# Reading a minibinder interface, mutation by mutation

A tyrosine projects from a helix of the target, a pentatricopeptide repeat-containing protein from Adineta ricciae, and meets the first helix of an 85-residue minibinder. All structures and binding effects described here come from computation rather than measurement.

Target sequence, possibly a single domain: MAVSFVVPFRLVKSHYYTIMRTIVSSPQLNIELEMRRLNQKKQFTKTLDLFDKHQNHGTLTDRIIVQALKACTQLGSLERGQNIHKKLSSQLKNDIYVQTSLIHFYSKFALFV

Starting binder: MNLLLRIFDELKREVRRLPSSSNSSLKKFLLNRLDLARSAFSAASSSSSSSSSSSSSSDEDEDREFDKAFKEIQREDDDDDRRLR

Structure prediction before any mutation:
């Protein structure tokens, strides 16, 4: 990976680059698919890093939450999973995928007091 | 650690609100797992028991059971996903 440390100057704030804005506005990548791939490779920390980048400016779906909780379950990270659980909307709390994932997650910690 | 016990009770109420007609076996599975987890947590919190609790490799069995539950849910979604064409 070669590169680059160009000090960027910036942004030519020219409206000439409205076309550039259009190109960058590609549809949201299917983050759930990427998280699932990372979990399948057992790269659970990367799954949570991707989740953290997404949660503040993207839509959190039940499938995204499930992948994040699966990563917390396998990492044994009680704190991260509890934070996710606390932030769930009531709609997501009623979701069967999310409920199954939460129960699996908390079951792992019942024996580690 | 009252928080974890309250979480188990909260999750149990949420599972009980699932529609029985479409998720009956899954609902029973989840309620049973919550009861087992709550009992294990209570026993571990007492901590005066010696190390004679004998649940050997049940962690792997638990993961398999939950994987089956997720696949059952996923199959229903895949059927519902129908033909995206």
């Amino acid at each position: 990976m070669a590169v680059s440390f160009v000090v960027p100057f910036r942004l030519v704030k020219s409206h000439y680059y409205t076309i550039m804005r259009t190109i960058v506005s590609s549809p949201q990548l299917n983050i759930e698919l990427e998280m699932r791939r990372l979990n399948q490779k057992k790269q659970f920390t990367k799954t949570l890093d991707l989740f953290d980048k997404h949660q503040n400016h993207g839509t959190l779906t039940d499938r995204i939450i499930v992948q994040a909780l699966k990563a917390c379950t396998q990492l044994g990270s009680l704190e991260r999973g509890q934070n996710i659980h606390k932030k769930l909307s009531s709609q997501l709390k009623n979701d069967i995928y999310v409920q199954t994932s939460l129960i699996h997650f908390y079951s792992k910690f019942a024996l580690f007091v | 650690m009252n928080l974890l016990l309250r979480i188990f009770d909260e999750l149990k109420r949420e599972v009980r609100r699932l529609p029985s007609s479409s998720n009956s076996s899954l609902k029973k599975f989840l309620l049973n797992r919550l009861d087992l987890a709550r009992s294990a947590f209570s026993a571990a919190s007492s901590s005066s028991s010696s190390s004679s609790s004998s649940s050997s490799s049940s962690d792997e069995d638990e993961d398999r059971e939950f994987d089956k539950a997720f696949k059952e849910i996923q199959r229903e979604d895949d059927d519902d996903d129908r033909r995206l064409r």

That tyrosine is target Y106. Target residues are always marked as such; all others belong to the binder. Initially, binder helices 1 and 2 offer mostly hydrophobic side chains, while helix 3 mixes aromatic rings with acids. Each design mutates the template, the best binder so far.

## Design 1

Problem: Is I7->E + R17->W + L34->A a poorer binder than the template?

Solution: Yes, it is predicted to be far poorer. In the template, I7 (helix 1) rests on target Y106, L34 (helix 2) covers target I103, and R17 has no stable partner. The variant cannot be placed reliably, but adding charge and removing bulk plausibly spoil those hydrophobic contacts.

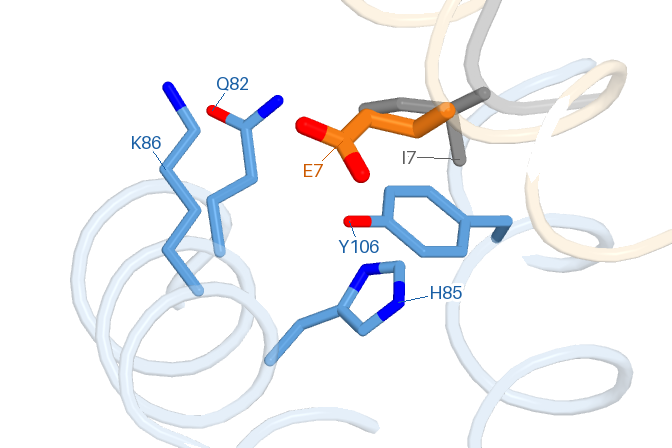
I7->E near target Q82, H85, K86 and Y106, with the old side chain gray, the new one orange and target residues blue. The close-ups each come from a single predicted structure, whose polar contacts are dashed; the text counts only contacts that most of the models share.

## Design 2

Problem: Which way does affinity move with E10->R + F66->M?

Solution: Sharply downward, by prediction, leaving no trustworthy model of the complex. E10 (helix 1) has no lasting contact, whereas F66 (helix 3) lies across target T100, I103 and H104. Losing that broad ring is the likelier cause, though the charge reversal may contribute.

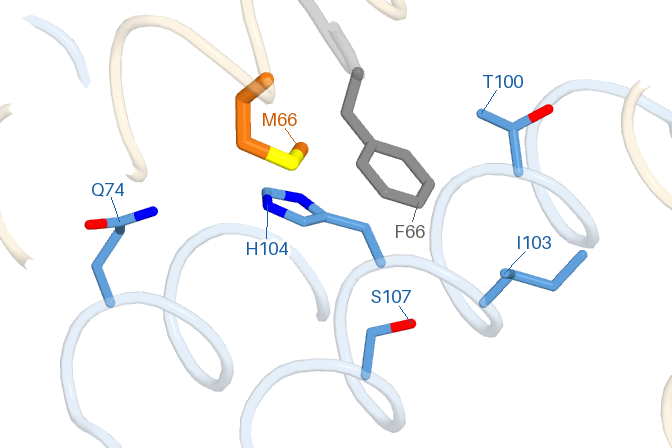
F66->M, overlaid on the template's pose, near target T100, I103 and H104.

## Design 3

Problem: Is A44->K + D59->E + D77->K predicted to strengthen or weaken binding?

Solution: To strengthen it. In helix 2, A44 only grazes target V113, but lysine reaches the backbone of target A110 and V113 and donates hydrogen bonds. In helix 3, the longer E59 keeps the salt bridge to target K108 and adds packing on it and target F112. K77 trades a bridge with target R63 for bridges with target D62 and D95, while D78 takes over target R63. Any of these may help, and all three mutations enter the template.

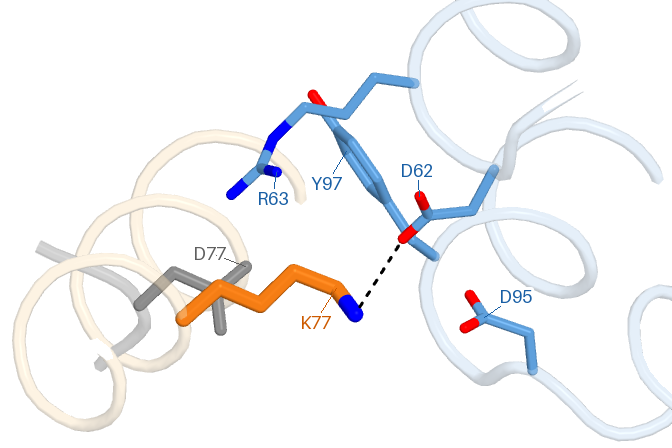
D77->K among target D62, R63, D95 and Y97.

## Design 4

Problem: Does F8->M + L36->M + S58->W weaken the interaction?

Solution: Yes, the modelled interaction weakens. M8 (helix 1) keeps target A110 but lets go of target Y106. Position 36 (helix 2) still only brushes target L111, and W58 (helix 3) gains packing on target F112. With contacts both gained and lost, the cause is unclear.

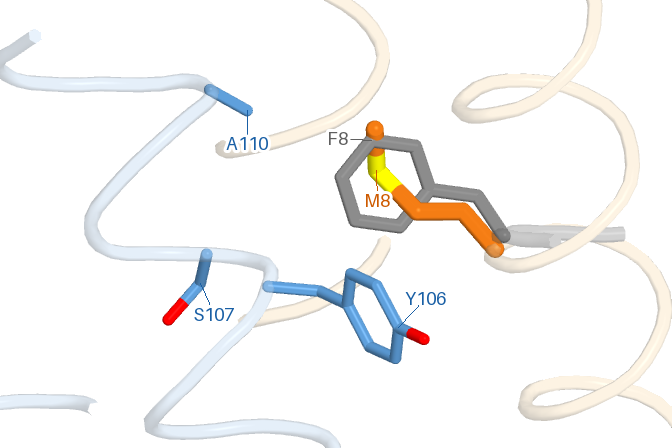
F8->M beside target Y106, S107 and A110.

## Design 5

Problem: Should I worry that R33->Q + L34->K + E59->T might wreck binding?

Solution: Yes, predicted binding worsens greatly, and no dependable pose emerges. R33 (helix 2) is marginal to the interface. However, lysine brings charge to where L34 covers target I103, and threonine cannot replace the salt bridge from E59 to target K108. Either could be costly.

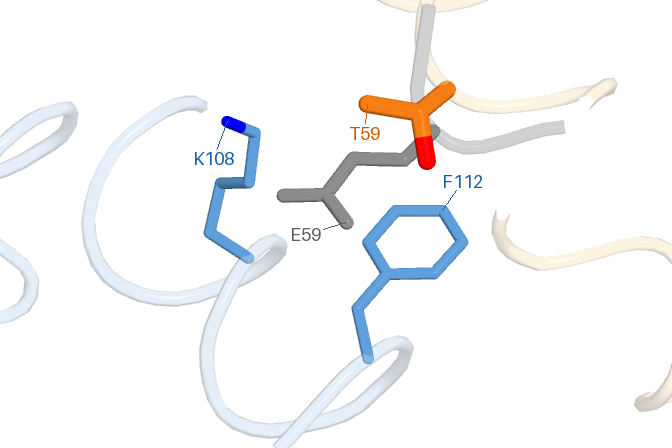
E59->T, overlaid on the template's pose, near target K108 and F112.

## Design 6

Problem: Is L36->F + F70->T + K77->V a poorer binder than the template?

Solution: No, it is predicted to be about equivalent, and the template stays. F70 (helix 3) spans target V66, K70, Y97, T100 and S101; threonine retains only target T100. V77 exchanges salt bridges for packing on target R36, and F36 settles against target L111. Either the gains compensate, or the ring at 70 matters less than its footprint suggests.

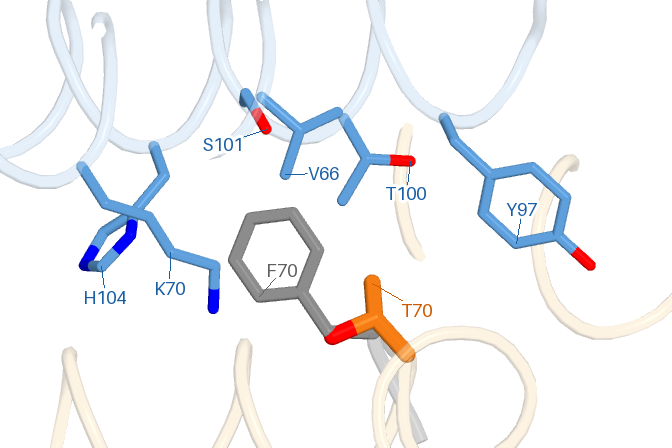
F70->T near target V66, K70, Y97, T100 and S101.

## Design 7

Problem: Which way does affinity move with L4->M + E62->V + F70->E?

Solution: Upward, by prediction. M4 (helix 1) and V62 (helix 3) preserve packing on target Y106 and F112, respectively. E70 still touches target Y97 but now forms a salt bridge with target K70 and a hydrogen bond with target H104. D67 also pairs with target K70. An acid plausibly suits these polar neighbours, although its effect is not isolated. All three mutations carry forward.

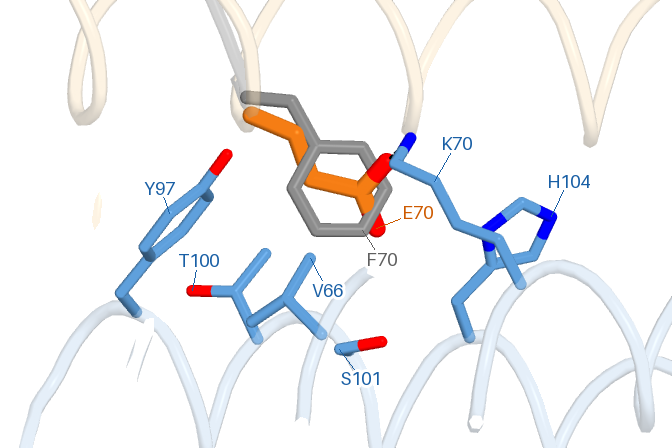
F70->E near target K70, Y97 and H104.

## Design 8

Problem: Is L26->I + A40->E + F41->E predicted to strengthen or weaken binding?

Solution: Neither; predicted binding holds roughly level, and the template stands. All three lie in helix 2. I26 covers target I96 as leucine does, E40 gives up packing on target L111, and position 41 only skims target A110 either way. This edge seems to tolerate acids.

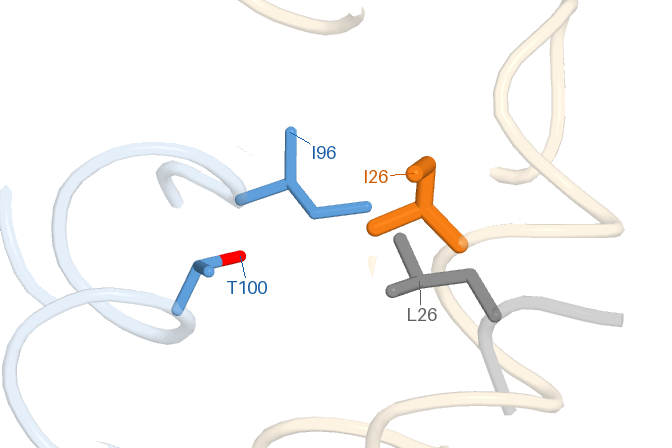
L26->I beside target I96 and T100.

## Design 9

Problem: Does F41->R + S58->E + F66->M weaken the interaction?

Solution: Yes, it is computed to weaken. R41 gains a hydrogen bond to the backbone of target V113, while K44 loses its bond to target A110. E58 slips off target F112. M66 keeps target I103 and H104, exchanging target S107 for T100. As in design 2, a flexible methionine may fill this site less well than a flat ring.

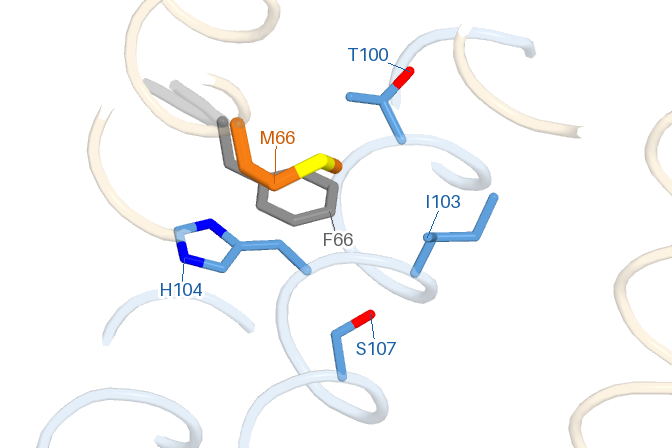
F66->M among target T100, I103, H104 and S107.

## Design 10

Problem: Should I worry that L18->I + K44->M + E59->F might wreck binding?

Solution: Binding is indeed predicted to worsen. I18, in the loop after helix 1, stays on target I96. M44 and F59 both pack around target L111, but they forfeit hydrogen bonds to the target's terminal backbone and the salt bridge to target K108. Hydrophobic contact apparently does not repay those losses.

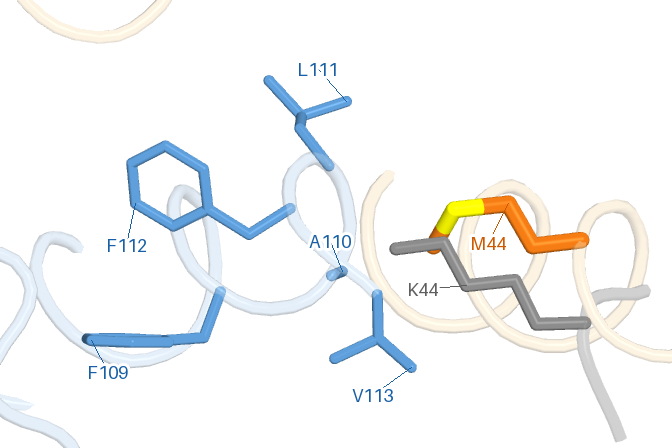
K44->M beside target F109, A110, L111, F112 and V113.

## Design 11

Problem: Is V15->S + F66->Q + E70->K a poorer binder than the template?

Solution: Yes, a far poorer one by prediction, with no credible placement. V15 (helix 1) touches target Q99 and I103 only lightly. Glutamine puts a polar group where F66 covers target I103, and lysine replaces the acid facing target K70. Lost packing and charge repulsion are both plausible causes.

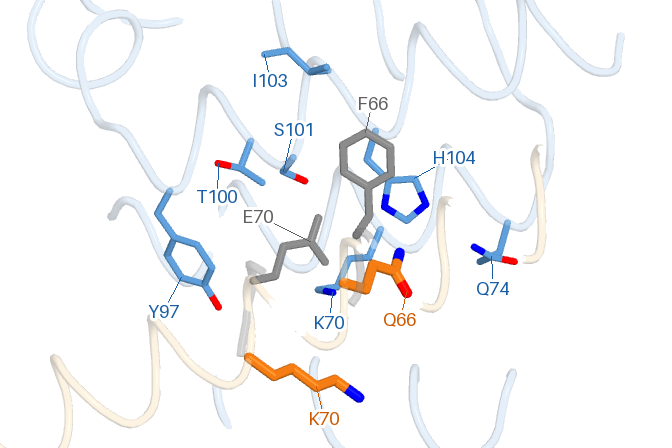
F66->Q + E70->K, overlaid on the template's pose, near target K70, Y97, I103 and H104.

## Design 12

Problem: Which way does affinity move with L11->Q + S45->L?

Solution: Predicted affinity rises. L11 (helix 1) rests on target I103 and Y106. Glutamine keeps the tyrosine contact, and its amide hydrogen-bonds to target H85 and Q99, as E14 now does too. Position 45 (helix 2) has no persistent contact before or after, so this polar network is the likelier explanation. Both mutations join the template.

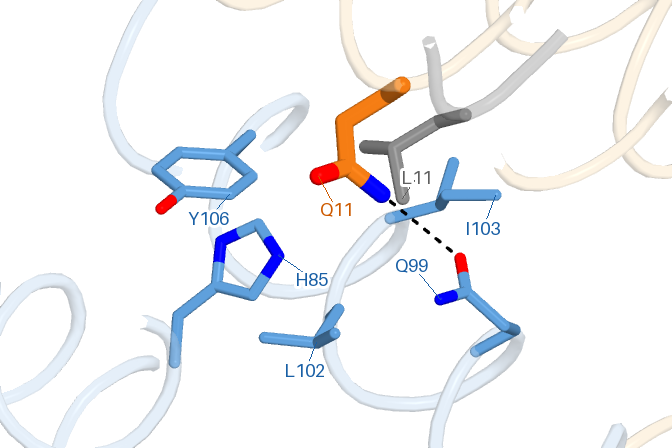
L11->Q among target H85, Q99, I103 and Y106.

## Design 13

Problem: Is L18->I + I73->A predicted to strengthen or weaken binding?

Solution: To weaken it. I18 retains leucine's contacts with target N94, I96 and Q99. I73 (helix 3) lies on target Y97 and T100, while alanine touches target I96 and Y97. The smaller side chain may leave this patch underfilled, and E70 also loses its bond to target H104.

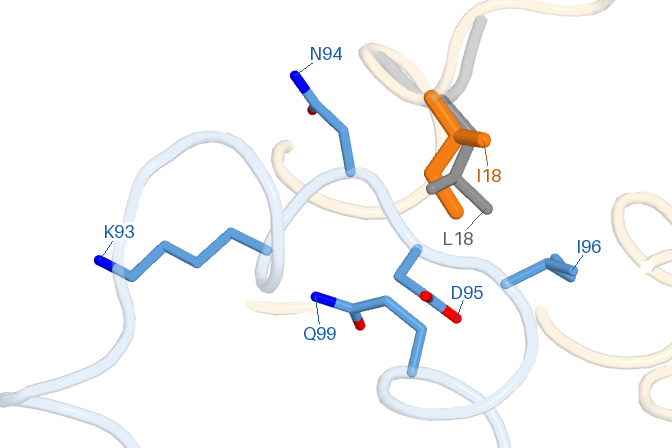
L18->I beside target N94, I96 and Q99.

## Design 14

Problem: Does L18->I + N23->F weaken the interaction?

Solution: Yes, the predicted weakening is large. I18 again keeps its partners, and loop residue 23 goes from brushing target I96 to packing on it. P19 leaves target N94, and M4 shifts from target A110 to L78. The bulky ring may displace the binder, but the contacts hardly explain so large a drop.

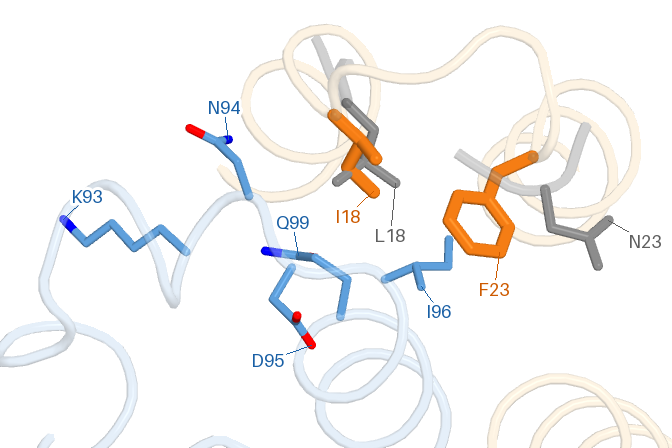
L18->I + N23->F near target N94, D95, I96 and Q99.

## Design 15

Problem: Should I worry that F8->L + L18->I might wreck binding?

Solution: No, predicted binding is about unchanged, and the template remains. L8 keeps target A110 while releasing target Y106 and S107, so that aromatic contact seems dispensable here. I18 holds the same partners. Its apparent harmlessness points toward the accompanying mutations in designs 10, 13 and 14.

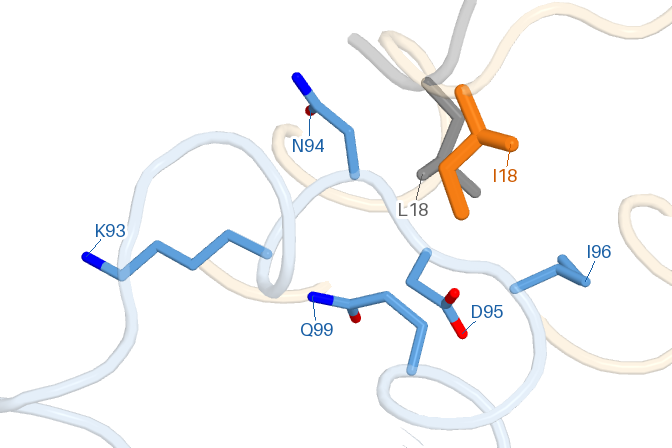
L18->I near target N94, I96 and Q99.

## Design 16

Problem: Is R16->K + R33->M + D78->E a poorer binder than the template?

Solution: Yes, it is expected to be poorer. Position 16 (helix 1) remains without a partner, and position 33 still just grazes target S107. D78 (helix 3) bridges target R36 and R63, but glutamate holds neither. The charge is identical, which suggests that side-chain length matters.

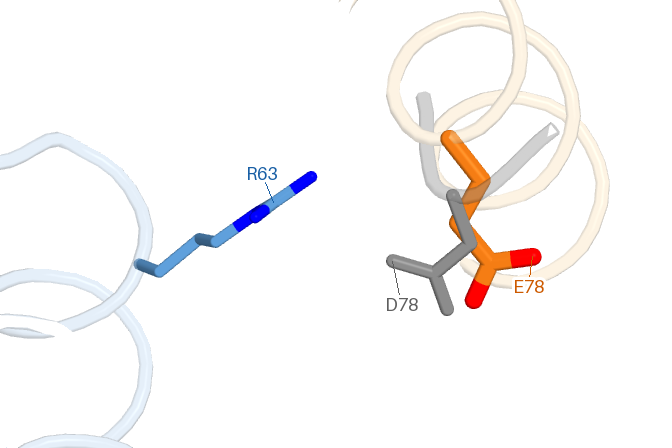
D78->E near target R63, with the old binder overlaid on the new pose.

## What this target wants

Design 12 is the best overall, with a confidently modelled interface and far better predicted binding than the start. It carries L4->M + L11->Q + A44->K + S45->L + D59->E + E62->V + F70->E + D77->K.

Final binder: MNLMLRIFDEQKREVRRLPSSSNSSLKKFLLNRLDLARSAFSAKLSSSSSSSSSSSSSEEDVDREFDKAEKEIQREKDDDDRRLR

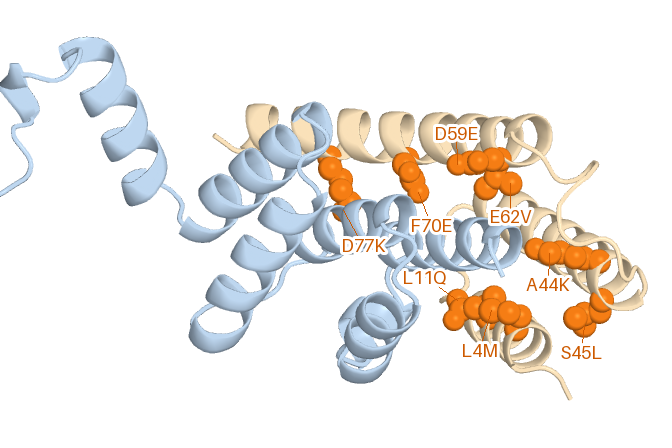
The final complex, with the target pale blue, the binder pale orange and side chains that differ from the start as orange spheres.

Because mutations come in groups, each preference is an inference. The predictions favor a hydrophobic centre: L30, L34 and F66 around target I103, I7 on target Y106, I73 on target Y97, and leucine or isoleucine at 18 and 26 against target I96.

Around that centre, they favor matched polar groups. Q11 and E14 bond to target H85 and Q99, and K44 meets the target's terminal backbone. Acids at 59, 63 and 70 face target K108, H104 and K70. K77 pairs with target D62, and the short D78 with target R36 and R63.

The predictions discourage replacing F66, shrinking or charging L34, shrinking I73, putting lysine at 70 or a ring at 23, lengthening D78, and removing the charges at 44 and 59.